The target is a DUF192 domain-containing protein from the Parcubacteria group: MGGEVFVYDVADTYLLREQGLSGRDQLDPGSGMIFVFPKDDQYGFWMKDMRFSIDIIWLDSRYRIVDVKKDATPASYPEIFSPSQSARYVAEVRAGFFEERHLKIGDTLEILR

The starting design is an 88-residue minibinder: LKLKPRDYSKKEIRELLKILAEEPLSSKESQEDVYDALDILLNNAERNDIELSKEDWALIRKIKRRLAEAGFERFKYEINDPKPKVYQ

Structure prediction before any mutation:
Amino acid sequence: MGGEVFVYDVADTYLLREQGLSGRDQLDPGSGMIFVFPKDDQYGFWMKDMRFSIDIIWLDSRYRIVDVKKDATPASYPEIFSPSQSARYVAEVRAGFFEERHLKIGDTLEILR
Amino acid sequence: LKLKPRDYSKKEIRELLKILAEEPLSSKESQEDVYDALDILLNNAERNDIELSKEDWALIRKIKRRLAEAGFERFKYEINDPKPKVYQ
């Protein structure tokens, strides 16, 4: 029902992942950023230099949700959000996406461009 | 300077970081080449769990600072305190 995510941005290199969405004024409606890692690991995320709130969704190599941080706010920096399990991908989407789409741990996301 | 996207040893990474830290940034092409080379080395270290030294990170900070000072578009925002495996 809510497992489709359209992404306009891909962060598949170290420097692109380090930059992420920081410094942007907003996400386009219904869009997000997909982070692509070279191996499975417990990747931490923070809100440094972010200007809007997001949901952070950690995905395993088969795009199954292994963890989520709902409503990560810019004011949370320097807190680091880390997953409870290893991930291969991370989707950063607008705050509220996870709840509004009725997603749960173990669901598979379909990443669409 | 254009690096091939291969695995470099810890020693090779250090030597290449020293070169990149002093590379002239007089053109957009030279800035892109330095950015791409730095990215190749950082992806290599992450992929192979290479633990970079304090000196390596100082060189990385210098390279990033010089790119930002040259007006390179991808470094619109200063990145001064990297932590391994922390992203945004």

The site has two adjoining parts. The binder's second helix lies against target T13, Y14 and L15, where a target helix begins, and reaches toward target P38 and K39. The binder's C-terminal tail runs along the target loop from G44 to W46, pairing with its backbone. All structures and binding effects described here come from computational prediction, and none has been measured.

Problem: Binder N43, in the second helix, rests against target T13 and Y14 and hydrogen-bonds to R17 and the Y14 backbone. What does N43S do?

Solution: The variant is predicted to bind better, and N43S is carried forward. Serine keeps only the bond to the target Y14 backbone, and a few contacts elsewhere also disappear. A smaller side chain may fit more easily here, but the contacts alone do not explain the gain.

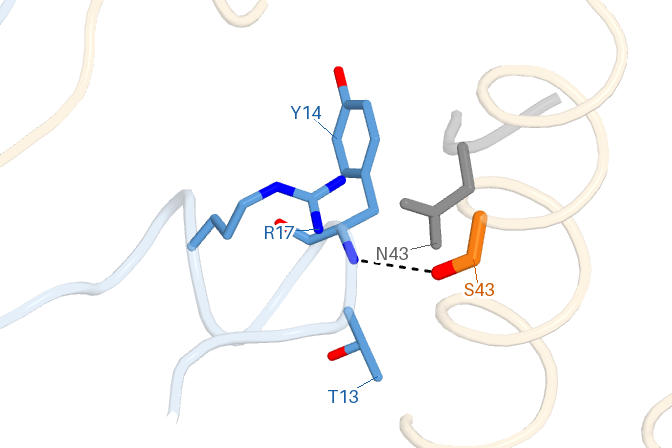
N43S is shown with the old side chain in gray, the new one in orange, and target T13, Y14 and R17 in blue. Dashes in these pictures mark polar contacts in a single prediction; only those that persist from model to model count as bonds in the text.

Problem: Binder L38 touches target L15 from the second helix, while P82 in the tail grazes target Y14 and E18. Binder Y87 sits among target R17, F37, Y43 and F45 and pairs with the backbone of G44 and W46. How does L38A/P82L/Y87Q fare?

Solution: It is predicted to bind far worse. The binder adopts a different pose, with L82 against target Y8 and I111, and Q87 bonded to the backbone of target G106 and D107. Losing the ring that seats the tail is a plausible cause, though the three changes cannot be separated.

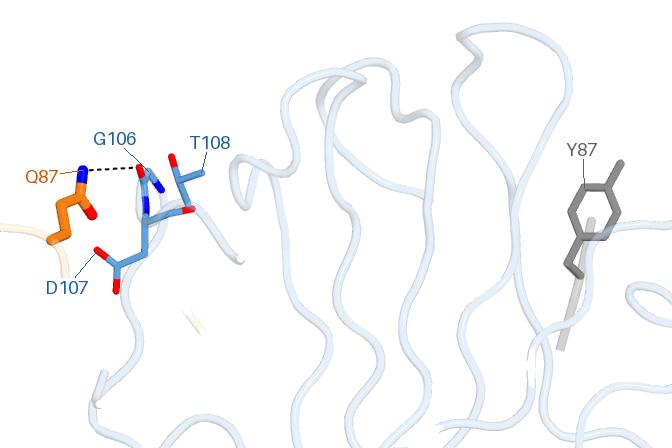
Y87Q is shown in an overlay of the two binders, with target G106, D107 and T108.

Problem: Binder D39, in the second helix, contacts target T13 and L15 and hydrogen-bonds to T13 and the backbone of Y14 and L15. What follows from D39N?

Solution: The change is computed to be unfavorable. Asparagine makes the same contacts, which points to charge as the difference. Backbone NH groups exposed at the start of a helix generally prefer a carboxylate to a neutral amide.

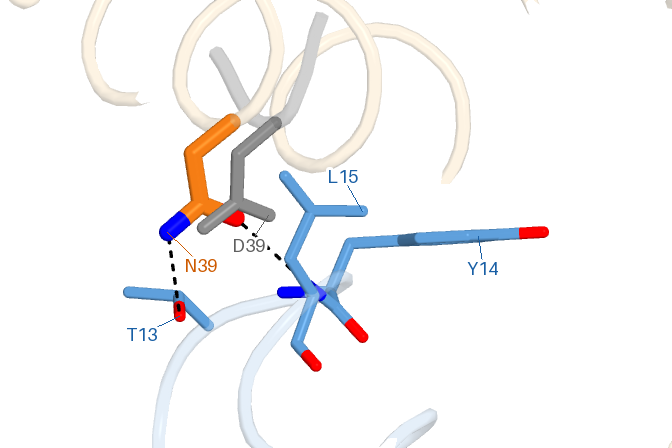
D39N is shown with target T13, Y14 and L15.

Problem: Binder Y77, in the loop leading to the tail, only brushes target D49. What is the effect of Y77E?

Solution: Predicted binding is about the same, and the change is not kept. Glutamate finds no lasting partner, so it seems that little is lost or gained.

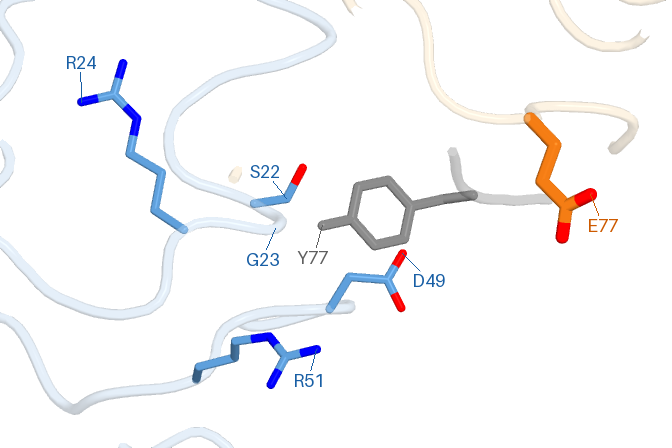
Y77E is shown with target S22, G23, R24, D49 and R51.

Problem: Binder R47, in the second helix, has no stable contact in the best design so far, while Y87 lies among target R17, F37, Y43 and F45. How does R47E/Y87F compare?

Solution: The pair is computed to be roughly neutral and is set aside. E47 meets target P38 and forms a backbone hydrogen bond with K39. F87 keeps the tail's backbone pairing and trades target Y43 for Y14. The tyrosine hydroxyl appears dispensable, unless the two changes offset each other.

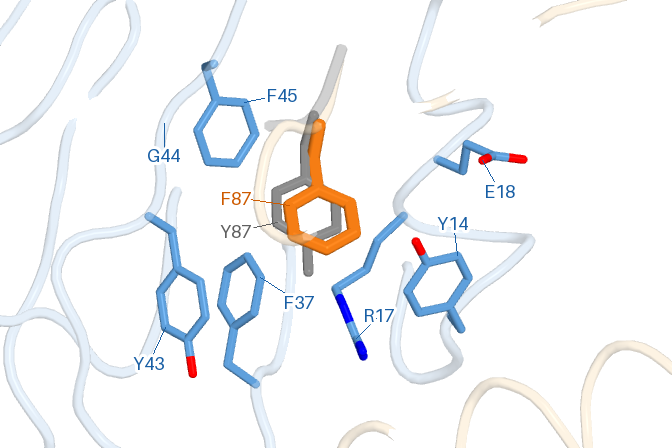
Y87F is shown with target Y14, R17, F37, Y43 and F45.

Problem: In the binder's loop, R74 grazes target Q19 and E78 has no regular partner. Binder Y87 still sits among target R17, F37, Y43 and F45. What does R74Q/E78S/Y87F do?

Solution: This variant is predicted to bind better, and all three changes join the best design so far. Q74 and S78 lightly touch target Q19 and D49, respectively. F87 again reaches target Y14, and binder Q88 regains a backbone bond with target R17. Removing a negative charge near target D49 may help, but no single change can take the credit.

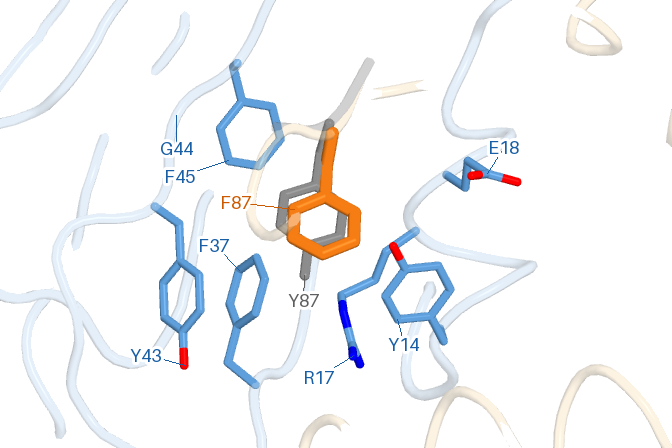
Y87F is shown among target Y14, R17, F37, G44 and F45.

Problem: Binder E46, in the second helix, lies against target Y14 and P38 and forms a salt bridge with R17. In the binder's loop, F75 touches target L15. What happens with E46K/F75M?

Solution: The variant is predicted to bind far worse, and it cannot be placed reliably on the target. Lysine may be repelled by target R17, and methionine may cover target L15 less well, but there are no dependable contacts to test either idea.

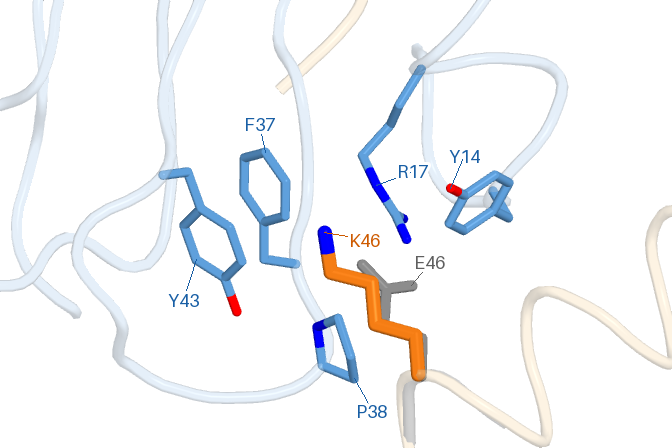
E46K is overlaid on the earlier pose, with target Y14, R17, F37 and P38.

Problem: Binder D39 bonds to target T13 and the Y14 and L15 backbone, and binder E46 pairs with target R17. Binder Y77 now touches target G23, D49 and R51, hydrogen-bonding to the last. How does D39Y/E46D/Y77N fare?

Solution: The combination is computed to be strongly unfavorable, and no trustworthy pose emerges. Given the cost of D39N, a bulky neutral ring at binder position 39 is a likely contributor. The shorter side chains at 46 and 77 may add to the loss.

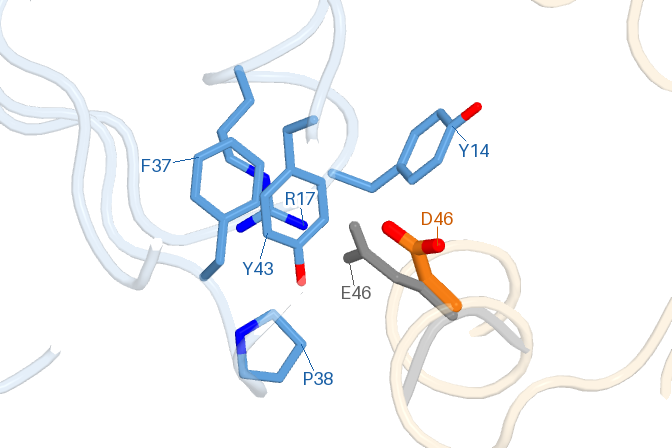
E46D is overlaid on the earlier pose, with target Y14, R17, F37 and P38.

Problem: Binder L42, in the second helix, covers target Y14 and L15, and binder F87 lies among target Y14, R17, F37 and F45. The binder's terminal Q88 hydrogen-bonds to target S22, W46 and the R17 and E18 backbone. What does L42R/F87T/Q88D do?

Solution: It is predicted to bind much worse, with its placement left uncertain. Putting a charge on a nonpolar patch, removing the tail's ring and bringing an acid near target E18 could each be responsible.

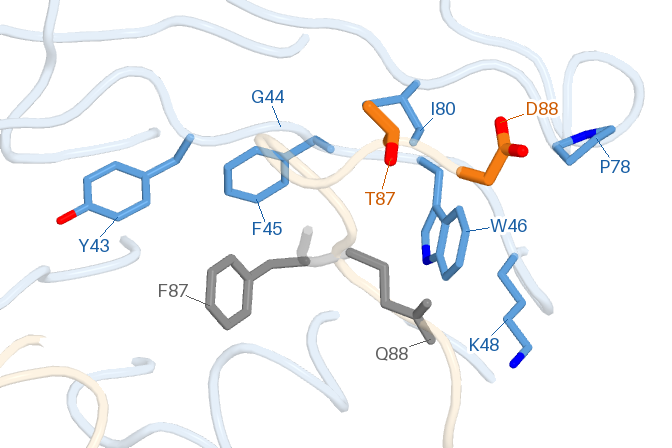
Q88D and F87T are overlaid on the earlier pose, with target G44, F45, W46 and K48.

Problem: Binder E46 contacts target Y14, R17 and P38, and binder D81, in the loop, skims target K48. Binder Q88 makes its hydrogen bonds around target S22 and W46. What follows from E46P/D81G/Q88F?

Solution: These changes are computed to be highly unfavorable, and the model settles on no reliable arrangement. Proline may distort the helix, glycine may loosen the loop, and phenylalanine cannot make glutamine's side-chain hydrogen bonds. Their separate costs are unknown.

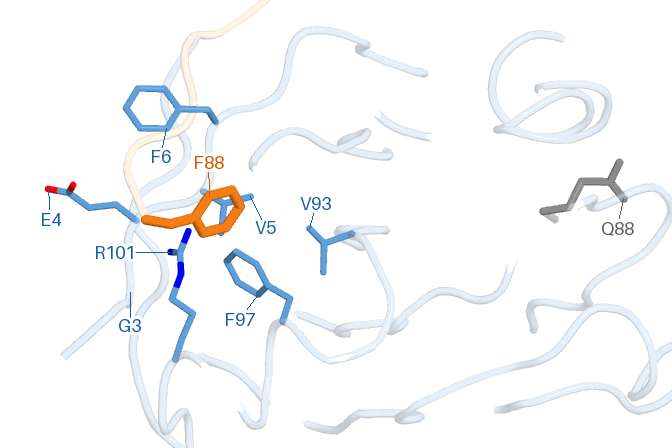
Q88F is overlaid on the earlier pose, with target E4, V5, F6, V93 and F97.

Problem: Binder E46 retains its salt bridge to target R17 beside Y14 and P38, and binder Y77 contacts target G23, D49 and R51. How does E46F/Y77R compare?

Solution: The variant is predicted to bind better and becomes the best design so far. F46 gives up the salt bridge and nestles against target Y14, F37 and P38. R77 touches target D49, although it also approaches the like charge of target R51. Binder Q74 gains a hydrogen bond to the target L15 backbone. A ring probably suits the nonpolar patch, but this pair alone cannot show which change helps.

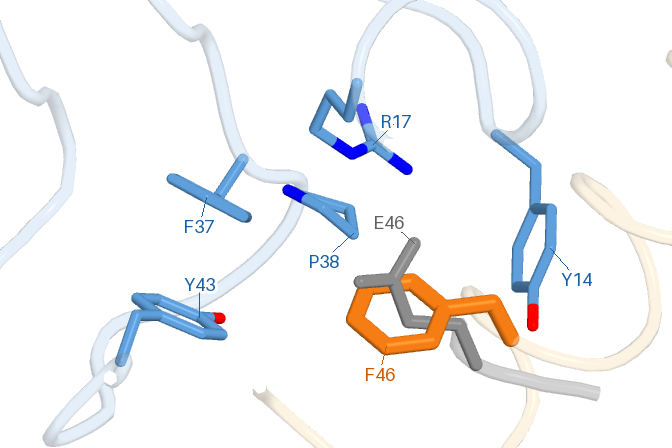
E46F is shown with target Y14, R17, F37, P38 and Y43.

Problem: Binder S78, in the loop, now hydrogen-bonds to target K48. What is the effect of S78R?

Solution: The change is computed to be unfavorable. Arginine hardly reaches target K48, and binder Q74 and Q88 lose their bonds to the backbone of target L15 and E18. A long, positive side chain beside a lysine may unsettle the loop and tail.

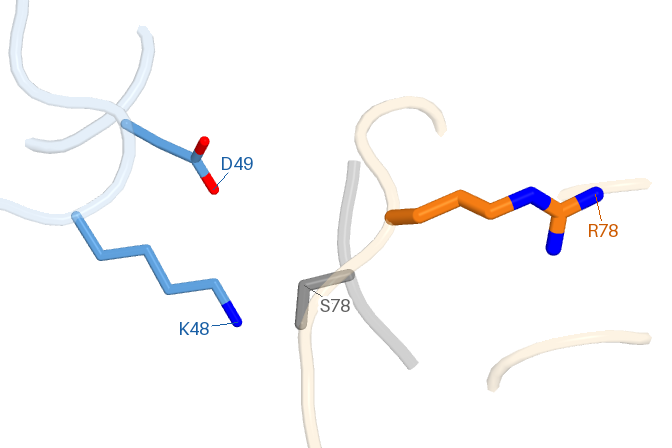
S78R is shown with target K48 and D49.

Problem: Binder F46 rests on target Y14, F37 and P38. What happens when F46E restores glutamate while binder R77 stays?

Solution: The variant is predicted to bind worse. The salt bridge to target R17 returns, but the contact with target F37 goes and several loop contacts rearrange. This isolates binder position 46 and suggests that covering the nonpolar patch is worth more than the charge pair.

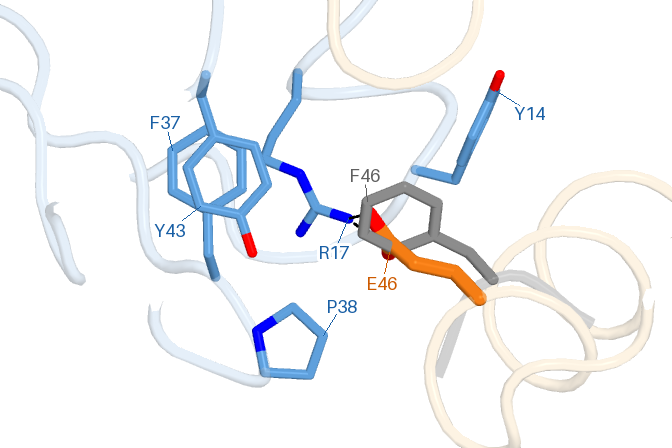
F46E is shown with target Y14, R17, F37, P38 and Y43.

Problem: Binder D49, just past the second helix, forms a salt bridge with target K39. Binder Q88 hydrogen-bonds to target S22, W46 and the E18 backbone. How does D49N/Q88Y fare?

Solution: It is predicted to bind far worse, and the pose shifts. N49 holds target K39 through a hydrogen bond alone, while Y88 leans on target S22, W46 and K48 without glutamine's bonds. Weaker polar contacts at either position could account for the loss.

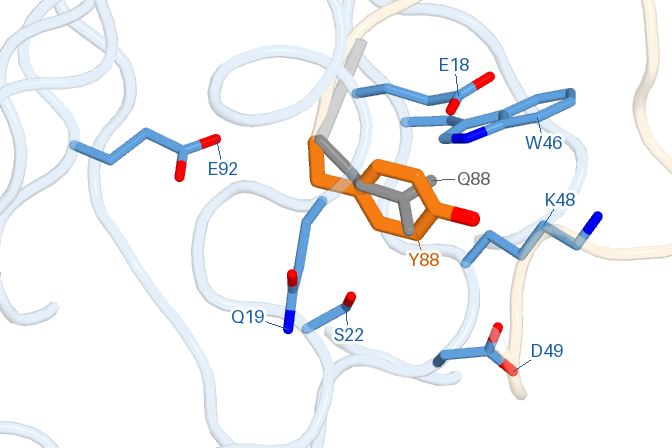
Q88Y is shown with target E18, S22, W46 and K48.

Problem: Binder Q74, in the loop, bonds to the target L15 backbone and lies against Q19. What does Q74Y do?

Solution: Tyrosine is computed to be unfavorable here. It loses the backbone bond and only grazes target Q19, and binder R77, S78 and Q88 also lose contacts. The rigid ring probably cannot place a hydrogen-bonding group where the flexible amide does.

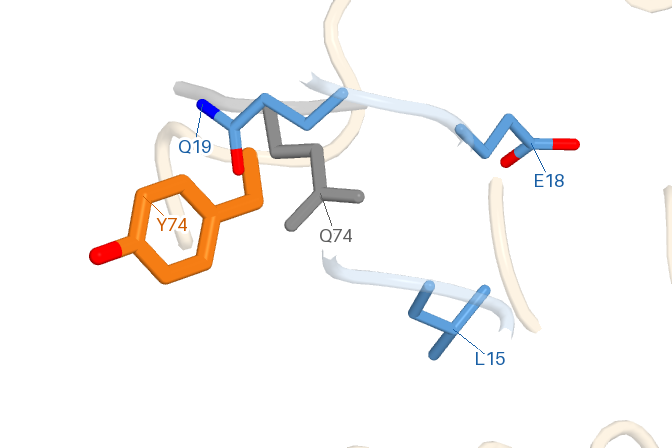
Q74Y is shown with target L15, E18 and Q19.

Problem: Binder K85, in the tail, forms a salt bridge with target D41 and pairs with the G44 backbone. What follows from K85F?

Solution: The variant is predicted to bind much worse. It takes another pose, with F85 against target Y8, I34 and I111. Lysine's charge likely helps hold the tail in register, whereas a ring may draw it toward a competing nonpolar surface.

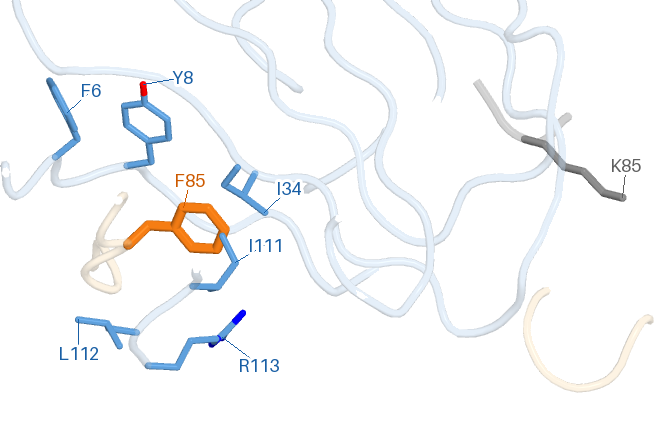
K85F is shown in an overlay of the two binders, with target F6, Y8, I34 and I111.

Problem: Binder D39 still hydrogen-bonds to target T13 and the backbone of Y14 and L15. What is the effect of D39V?

Solution: This single change is computed to be strongly unfavorable, leaving no credible pose. Valine has neither the charge nor the hydrogen-bonding atoms of the aspartate side chain. That may explain why its predicted cost is larger than that of asparagine, which keeps the bonds.

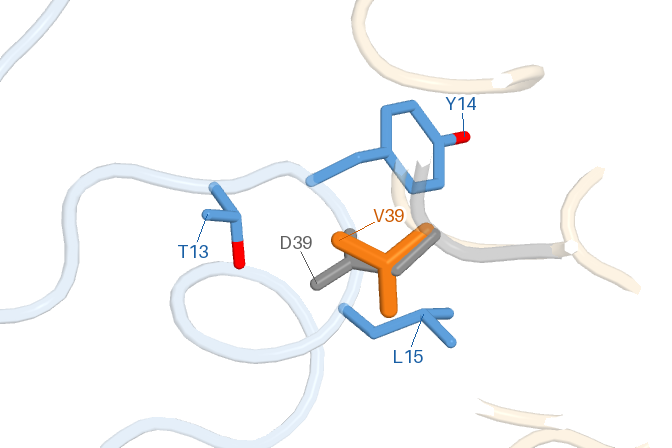
D39V is overlaid on the earlier pose, with target T13, Y14 and L15.

The best design overall carries N43S/E46F/R74Q/Y77R/E78S/Y87F. It has a confidently modelled interface and is predicted to bind far better than the starting design. Its sequence is: LKLKPRDYSKKEIRELLKILAEEPLSSKESQEDVYDALDILLSNAFRNDIELSKEDWALIRKIKRRLAEAGFEQFKRSINDPKPKVFQ

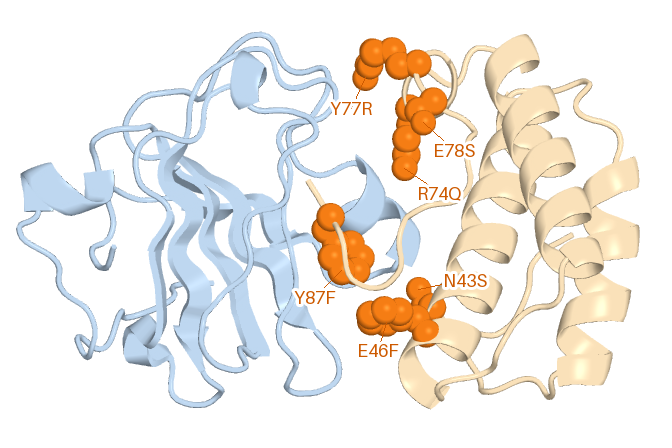
The final complex is shown with the target in pale blue, the binder in pale orange, and the side chains that differ from the start as orange spheres.

Along the binder's second helix, the predictions favor aspartate at 39 to cap the target helix, a small serine at 43, and phenylalanine at 46 against target Y14, F37 and P38. Single changes support all three. Binder Y35, L38, L42 and F75 surround target L15 with nonpolar surface, though none is tested alone.

In the binder's tail, the predictions favor lysine at 85 opposite target D41, with the backbone paired to target G44 and W46. An aromatic ring at binder position 87 and glutamine at 88 also appear preferred, on the evidence of combined changes. In the binder's loop, glutamine at 74 and serine at 78 supply modest polar side chains that reach the target L15 backbone and K48.

The predictions argue against removing the charge at binder position 39, placing a ring at 74 or 85, or putting arginine next to target K48. An aromatic side chain appears to pay where it meets the target's nonpolar patch, and to cost where it displaces a well-placed hydrogen bond on a polar surface.